# Side-chain swaps at a nanobody interface with a bacterial cytoskeletal protein

The target was a polymer-forming cytoskeletal protein from Gammaproteobacteria, or possibly one domain of it: MKRMNVTMQNGSVSIDGRSFTGRSICIIGDKVIVDGVEQAGELVGDIQVKVDGNVESLQTISGDVVANDIGSVTTTSGDVECQSITGNVKTISGDVRSRQIGGSVNTVSGSIKR

The starting binder was a nanobody: QVQLVESGGGSVQAGGSLRLSCAASGRTFRLHNTAWFRQAPGKERENVAVINWNGGSTYYAESVKGRFTISRDNAKNTVYLQMNSLKPEDTAVYYCAASSSFYYDPERESSYDYWGQGTQVTVSS

The two are predicted to dock like this:
């Protein structure tokens, strides 16, 4: 079950105390997949991701993400916080906070804060 | 997102100790750097201590080095400031603050997105 997909521009991602570097970082079930390669170990519990770098696109079901700059954001229930989003934001119930949002914002019940 | 509530303030004699707590709500709090600031009457608010989001690095203002210790307990969503060897000059309102950014000057107020309401610390001679 796909839980999160992060497409990176640069930098690294911290998940559960471990650091990953790659273009595509996905979470499927309890496994991290970096550029198509399954990583050792299993994630436990709720997913919280810290990005040290810039993100081209982020899709999350329930995992929370904190990053600097993101191109576009789609979330179902995961919360997303960052400094800027250059493109569009779509959320069902996840909250999104960003000082700047350059594109369109669509939400069902999630809060959007600038 | 993140809400911060300070506690543990009060009055103490010089040489005494206090431990401040910053209780956070919001499930992304443990991904935030956290700091303590203080404001004495008639003075500008100043940084006291900083701890990064994963607890790996700390910073202290020169006036409190060796006396104050910042720590965090991410299981409890709480950051602490242990204040030892208190002096009358430490009398101030103490504020907890949090920032989501990696790229910031930790001493500047503008680097912090979230602030608590403050807790009063009074140190008597």
């Amino acid at each position: 079950m796909k839980r999160m997909n992060v497409t990176m521009q640069n930098g690294s991602v911290s998940i559960d105390g471990r650091s990953f570097t790659g273009r595509s970082i996905c979470i499927i079930g309890d496994k991290v997949i970096v550029d198509g390669v399954e990583q050792a170990g299993e994630l436990v519990g709720d997913i919280q991701v810290k990005v040290d770098g810039n993100v081209e696109s982020l899709q999350t079901i329930s995992g929370d993400v904190v990053a600097n700059d993101i191109g576009s954001v789609t979330t179902t229930s995961g919360d997303v916080e960052c400094q800027s989003i250059t493109g569009n934001v779509k959320t069902i119930s996840g909250d999104v906070r960003s000082r700047q949002i350059g594109g369109s914002v669509n939400t069902v019940s999630g809060s959007i804060k600038r | 997102q993140v809400q911060l509530v300070e506690s543990g303030g009060g009055s103490v004699q010089a040489g005494g100790s206090l431990r401040l707590s910053c209780a956070a709500s919001g499930r992304t709090f443990r991904l935030h750097n956290t700091a303590w600031f203080r404001q004495a009457p008639g003075k500008e608010r100043e940084n006291v201590a900083v701890i990064n989001w994963n607890g790996g690095s700390t910073y202290y203002a020169e006036s409190v080095k060796g006396r104050f210790t910042i720590s965090r307990d991410n299981a409890k969503n709480t950051v602490y400031l242990q204040m030892n060897s208190l002096k009358p000059e430490d009398t101030a309102v103490y504020y907890c603050a949090a920032s989501s950014s990696f790229y910031y000057d930790p001493e500047r107020e503008s680097s912090y997105d979230y602030w608590g309401q403050g807790t009063q610390v009074t140190v008597s001679s």

The site spanned neighboring target strands and loops, where V66 lay among acidic residues (D52, D64, D79, E81), basic ones (K50, R97, R99) and amides (Q48, N68, Q83). Numbering is sequential along each chain, not an antibody scheme. All structures and binding effects here were computed rather than measured.

## T28I/R30Y/D113W

In the binder's CDR1, T28 packed against target D64 and V66, and R30 hydrogen-bonded to target Q48. CDR3's D113, near target E81, formed a salt bridge with target R99. In predicted binding, the swaps were a step backward from the starting design. No reliable pose emerged, although the old polar contacts may have been missed.

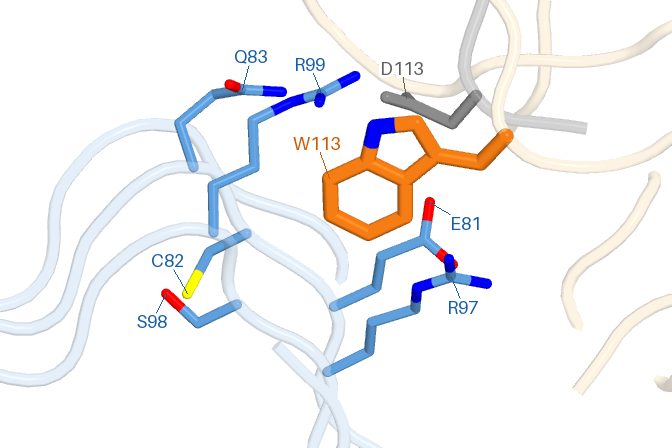
D113W near target E81, R97 and R99, with the old side chain gray, the new orange and target residues blue. Throughout, dashed lines are the polar contacts of just the one model drawn; the discussion ignores those that don't recur across predictions.

## Y114E

Y114, in CDR3, packed against and hydrogen-bonded to target E81 and R97. The swap's computed effect was unfavorable, and the pose became uncertain. Glutamate removed the ring and probably brought negative charge too near target E81.

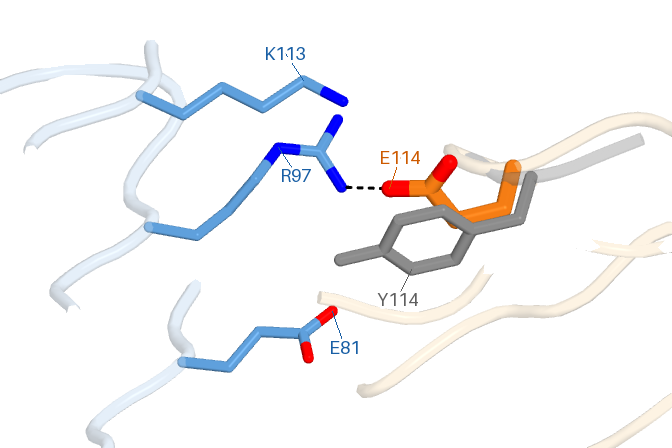
Y114E beside target E81 and R97.

## T28L/S100A/Y112Q

T28 rested on target D64 and V66. CDR3's S100 contacted target K50, E81 and Q83, while Y112 had no steady partner. The swaps tightened the predicted hold, giving a new running best. L28 additionally reached target D79, A100 kept only its backbone bond to target K50, and Q112 grazed target R99. Leucine's longer reach may have helped.

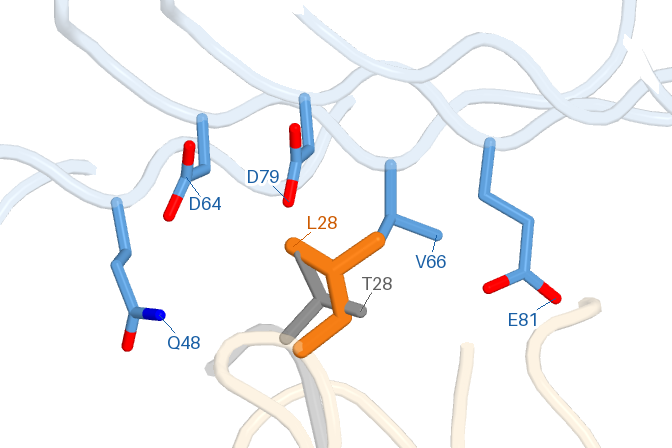
T28L among target D64, V66 and D79.

## W53I

W53, in CDR2, packed against target S14 and K50. With isoleucine, the complex was expected to form far less readily, and no dependable pose was found. A broad ring probably covered the lysine's hydrocarbon stem better.

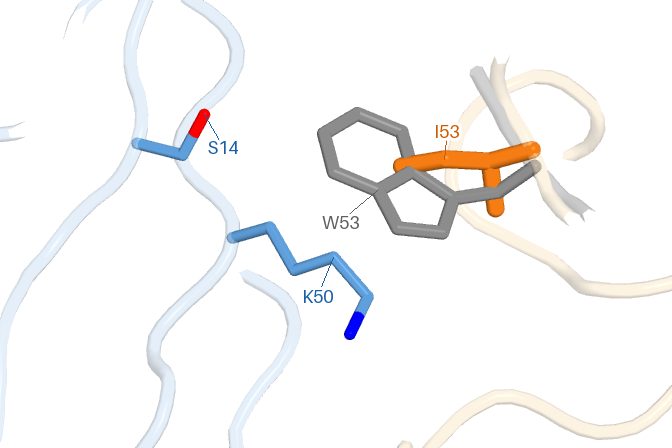
W53I beside target S14 and K50.

## L31I/Y104V/Y114N

CDR1's L31 packed against target Q48, K50 and V66, its backbone bonding to K50. Y104 brushed target Q83, and Y114 engaged target E81 and R97. Predicted affinity fell sharply. With the pose unresolved, the loss could not be assigned, though Y114's ring was again missing.

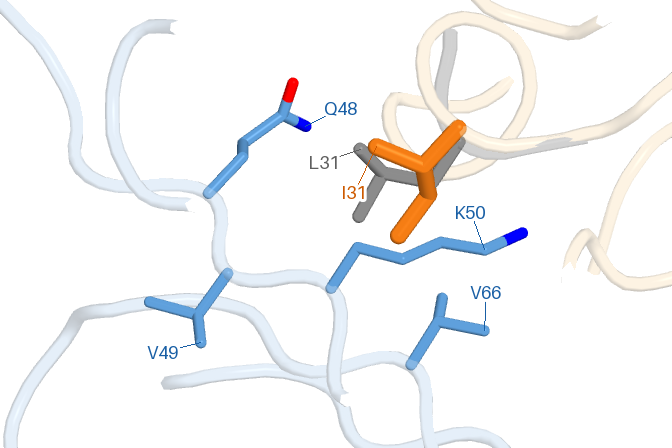
Overlay of L31I near target Q48, K50 and V66.

## R27L/R30T/Y103Q

CDR1's R27 formed salt bridges with target D64 and D79, R30 bonded to target Q48, and Y103 lay against target N68. In modelled binding, this was a large step backward, with no trustworthy pose. Losing positive charge beside the aspartates was a plausible cause.

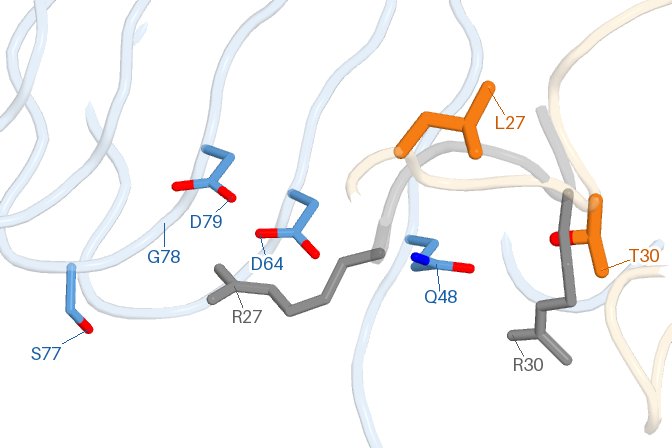
Overlay of R27L/R30T near target Q48, D64 and D79.

## L28H/F102W/Y114R

L28 covered target D64, V66 and D79; CDR3's F102 covered target K50, V51 and D52; and Y114 met target E81 and R97. The computed effect was strongly unfavorable. Placement became uncertain, perhaps because several packing surfaces changed together.

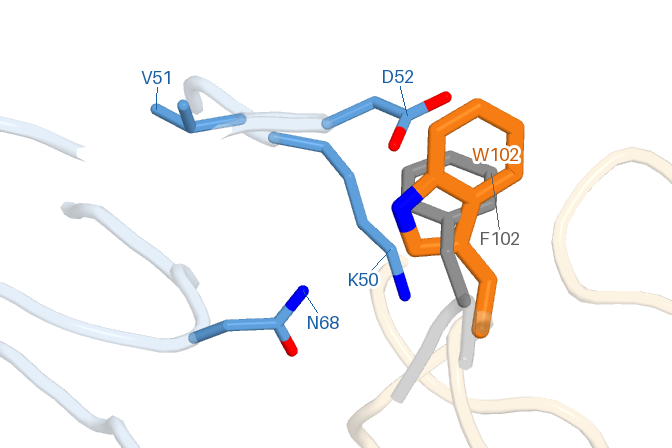
Overlay of F102W near target K50, V51 and D52.

## A100S/F102L/Y103R

A100 bonded through its backbone to target K50, F102 lay along target K50 to D52, and Y103 touched target N68. The predicted hold tightened, and this design became the running best. S100 regained its hydrogen bond to target Q83, L102's backbone bonded to target N68, and R103 paired with target D69. Any of these could have contributed.

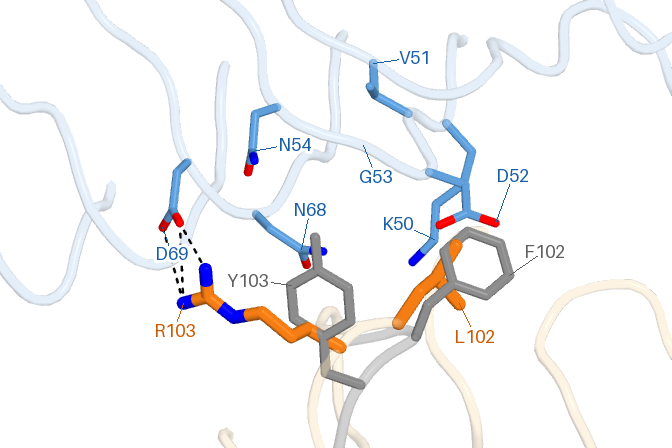
F102L/Y103R near target K50, D52, N68 and D69.

## R27S/L31I/Y114F

R27 paired with target D64 and D79, L31 sat on target Q48, K50 and V66, and Y114 hydrogen-bonded to target E81. The complex was expected to form much less readily, and its geometry was unclear. Losing the arginine's charge or the tyrosine's hydroxyl may have mattered, as might isoleucine's shape.

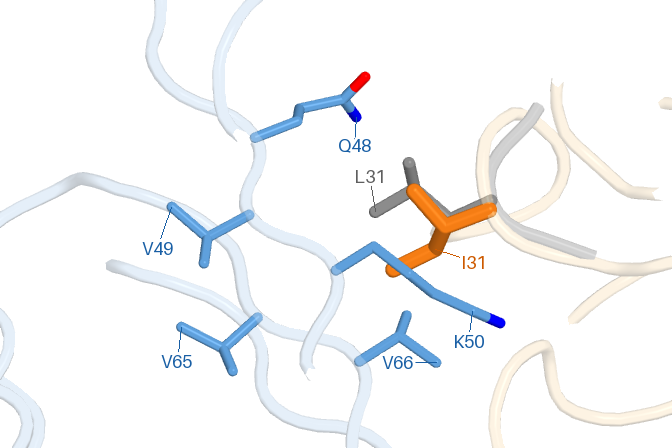
Overlay of L31I near target Q48, K50 and V66.

## R27N

Besides its salt bridges to target D64 and D79, R27 made a backbone bond to target Q48. Predicted affinity dropped steeply. N27 kept only the backbone bond, and L102 lost its bond to target N68. The aspartates apparently needed a long, positive partner.

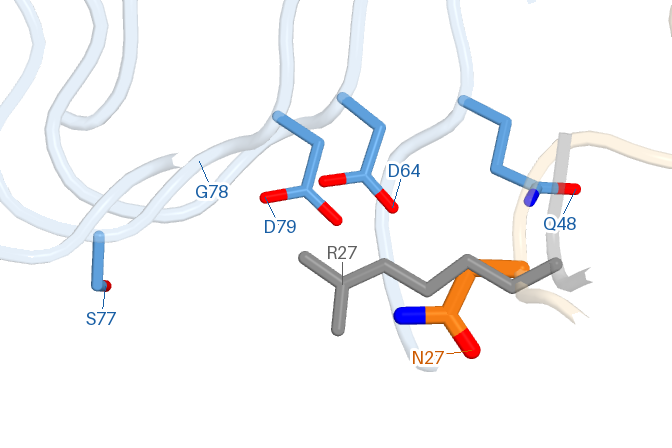
R27N near target Q48, D64 and D79.

## L31F/S100N/R103Y

L31 and S100 both bonded to target K50, S100 also to target Q83, and R103 paired with target D69. In computed binding, the design fell far behind the running best and lacked a credible pose. Larger side chains at 31 and 100 may have crowded the backbone bonds.

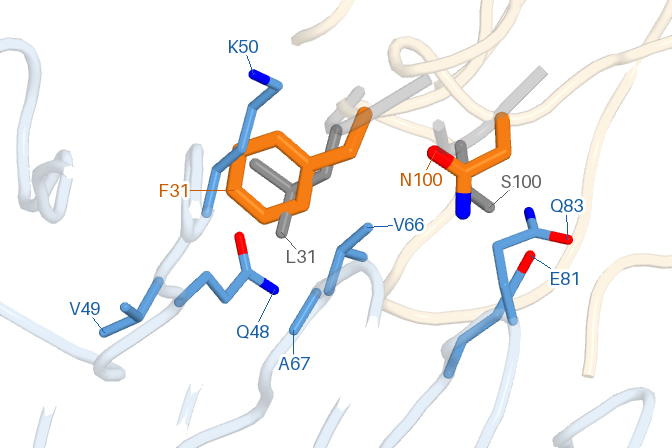
L31F/S100N near target K50, V66 and Q83.

## L28D/S101D/Y114E

L28 touched target D64 and V66, CDR3's S101 met target N68 and Q83, and Y114 engaged target E81 and R97. The predicted effect was highly unfavorable, leaving the pose in doubt. The added carboxylates were probably repelled by the site's acids.

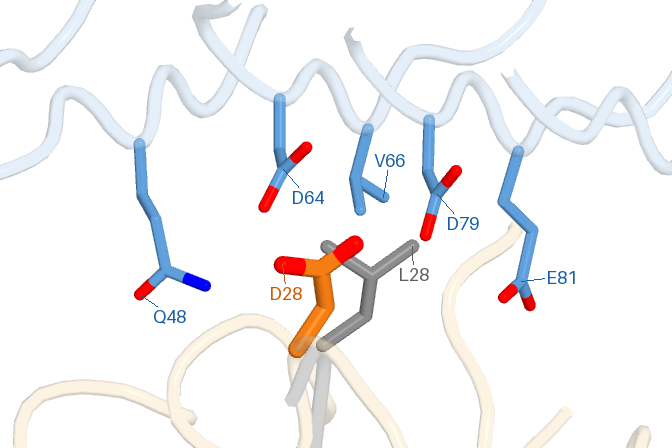
Overlay of L28D near target D64, V66 and D79.

## L28Y/L102H/D113W

L28 lay on target D64 and V66, L102 contacted target K50, D52 and N68, and D113 paired with target R99. The modelled hold became much looser. No convincing pose showed whether added bulk or the missing salt bridge was responsible.

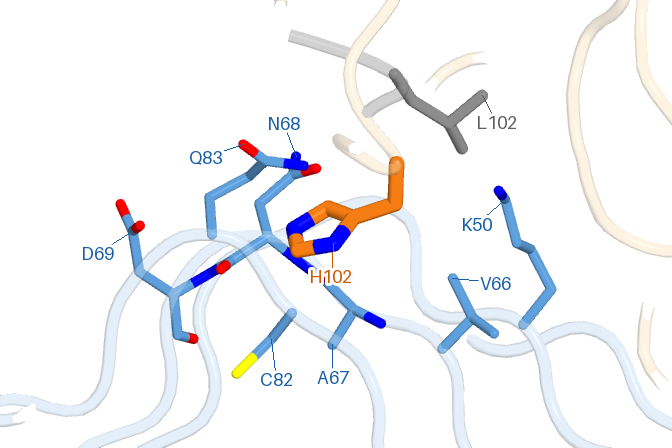
Overlay of L102H near target K50, N68 and D69.

## R108P

R108, in CDR3, had no lasting target contact. With proline, the complex was expected to form far more readily, making this the running best. P108 had no steady partner either, but L28 gained target Q48 and E81, and binder H32 gained target V66. Some contacts disappeared, including R103's salt bridge to target D69. Proline restricts the backbone, so it may have favored a loop shape that seated the binder better.

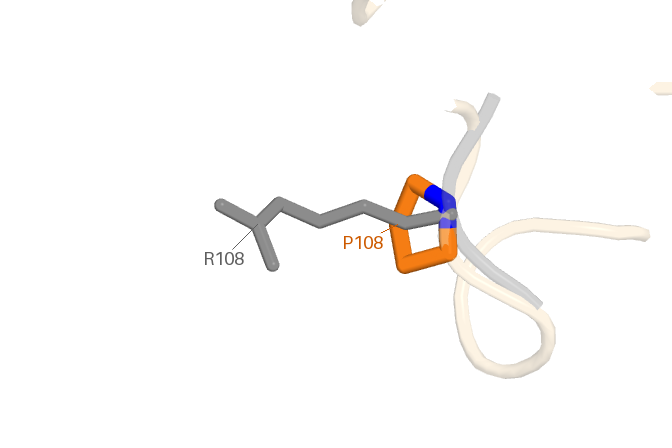
Overlay of R108P, with no target residue close enough to draw.

## L102W/S111L/D113T

L102 contacted target D52 and N68, and S111's backbone bonded to target R99. D113 now engaged target Q83, R97 and R99. Predicted affinity declined heavily. W102 and T113 had no steady partners, L111 merely skimmed target Q83, and the recent CDR1 gains vanished, suggesting a shift across the interface.

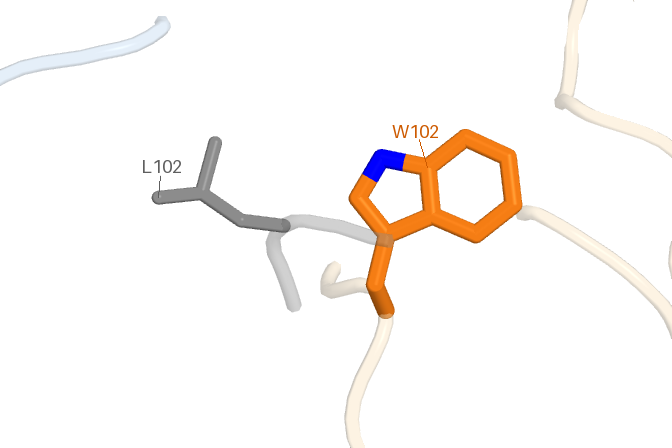
Overlay of L102W, with no target residue close enough to draw.

## L28T

L28 now packed against target Q48, D64, V66 and E81. In predicted binding, restoring threonine was a major step backward. T28 hydrogen-bonded to target E81 but no longer packed on it or Q48, and the bonds from W53 to target D52 and L102 to target N68 were lost. Broad nonpolar coverage seemed worth more than the new hydrogen bond.

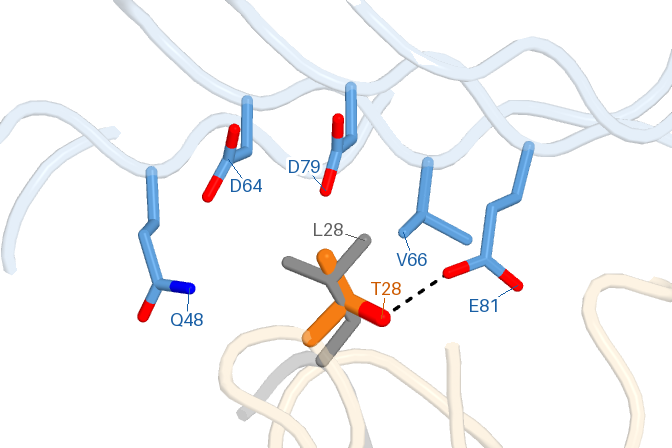
L28T among target Q48, D64, V66 and E81.

## S101G

S101 rested against target Q83. The swap's computed effect was favorable, and it joined the running best. G101 only grazed target K50, N68 and Q83, so contacts did not explain the gain; glycine may have eased the loop's turn.

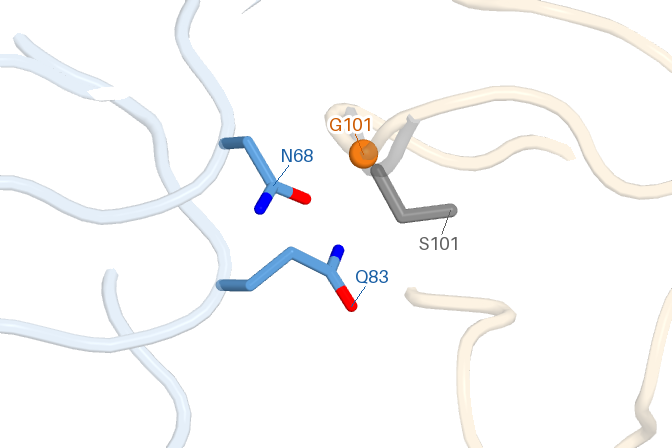
S101G near target N68 and Q83.

## L31I/W53H/S57E

L31 packed on target Q48, K50 and V66, and W53 covered target S14 and K50 while bonding to target D52. CDR2's S57 had no steady partner. The predicted hold loosened greatly. I31 kept its packing but lost the backbone bond to target K50, H53 lost target S14, and E57 remained unengaged. Either loss could have counted.

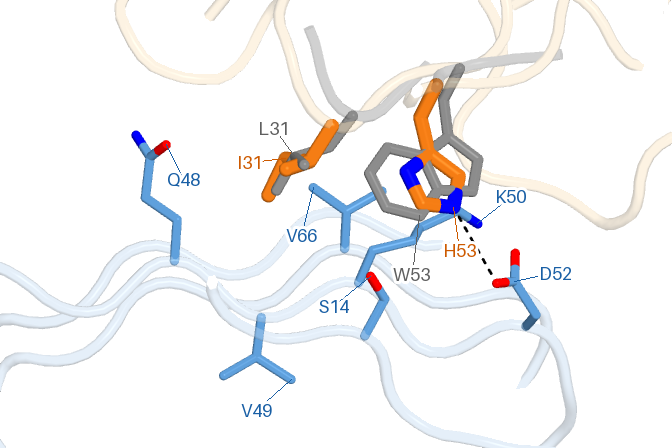
L31I/W53H near target S14, K50, D52 and V66.

## L28T/L31I/S110E

L28 and L31 shared target Q48 and V66, while S110's backbone bonded to target R99. The complex was expected to form far less readily. E110 preserved its bond, but T28 lost target Q48 and V66, and I31 again lacked the backbone bond to target K50. Isoleucine's branching near the main chain may have hindered that bond, though L28T had already been costly alone.

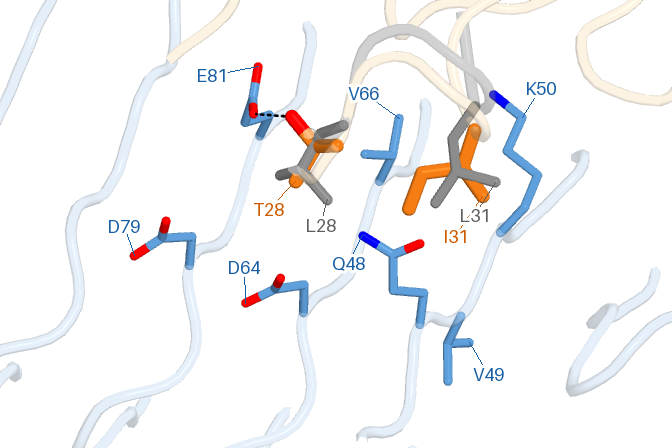
L28T/L31I near target Q48, K50, V66 and E81.

## The final design and the target's preferences

The best design carried T28L/S101G/F102L/Y103R/R108P/Y112Q, with a confidently modelled interface and far better predicted binding than the start: QVQLVESGGGSVQAGGSLRLSCAASGRLFRLHNTAWFRQAPGKERENVAVINWNGGSTYYAESVKGRFTISRDNAKNTVYLQMNSLKPEDTAVYYCAASSGLRYDPEPESSQDYWGQGTQVTVSS

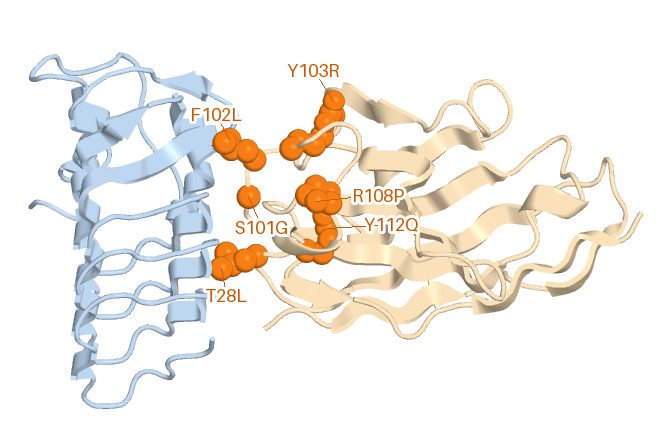
The final complex, with the target pale blue, the binder pale orange and side chains differing from the start as orange spheres.

The predictions favored a long positive side chain at binder position 27 for target D64 and D79, leucine at 28 over target V66 and its neighbors, tryptophan at 53 against target S14 and K50, and tyrosine at 114 across target E81 and R97. Single swaps supported each of these. They also favored glycine at 101 and proline at 108, probably for CDR3 shape.

Evidence from combined swaps, and therefore less certain, favored leucine at 31 and serine at 100, both bonding to target K50 through their backbones, along with leucine at 102 beside target N68 and aspartate at 113 facing target R99.

The predictions argued against removing R27's charge, shrinking W53 or placing acids near the target's own. More tentatively, they disfavored isoleucine at 31 and bulky rings at 28, 102 or 113.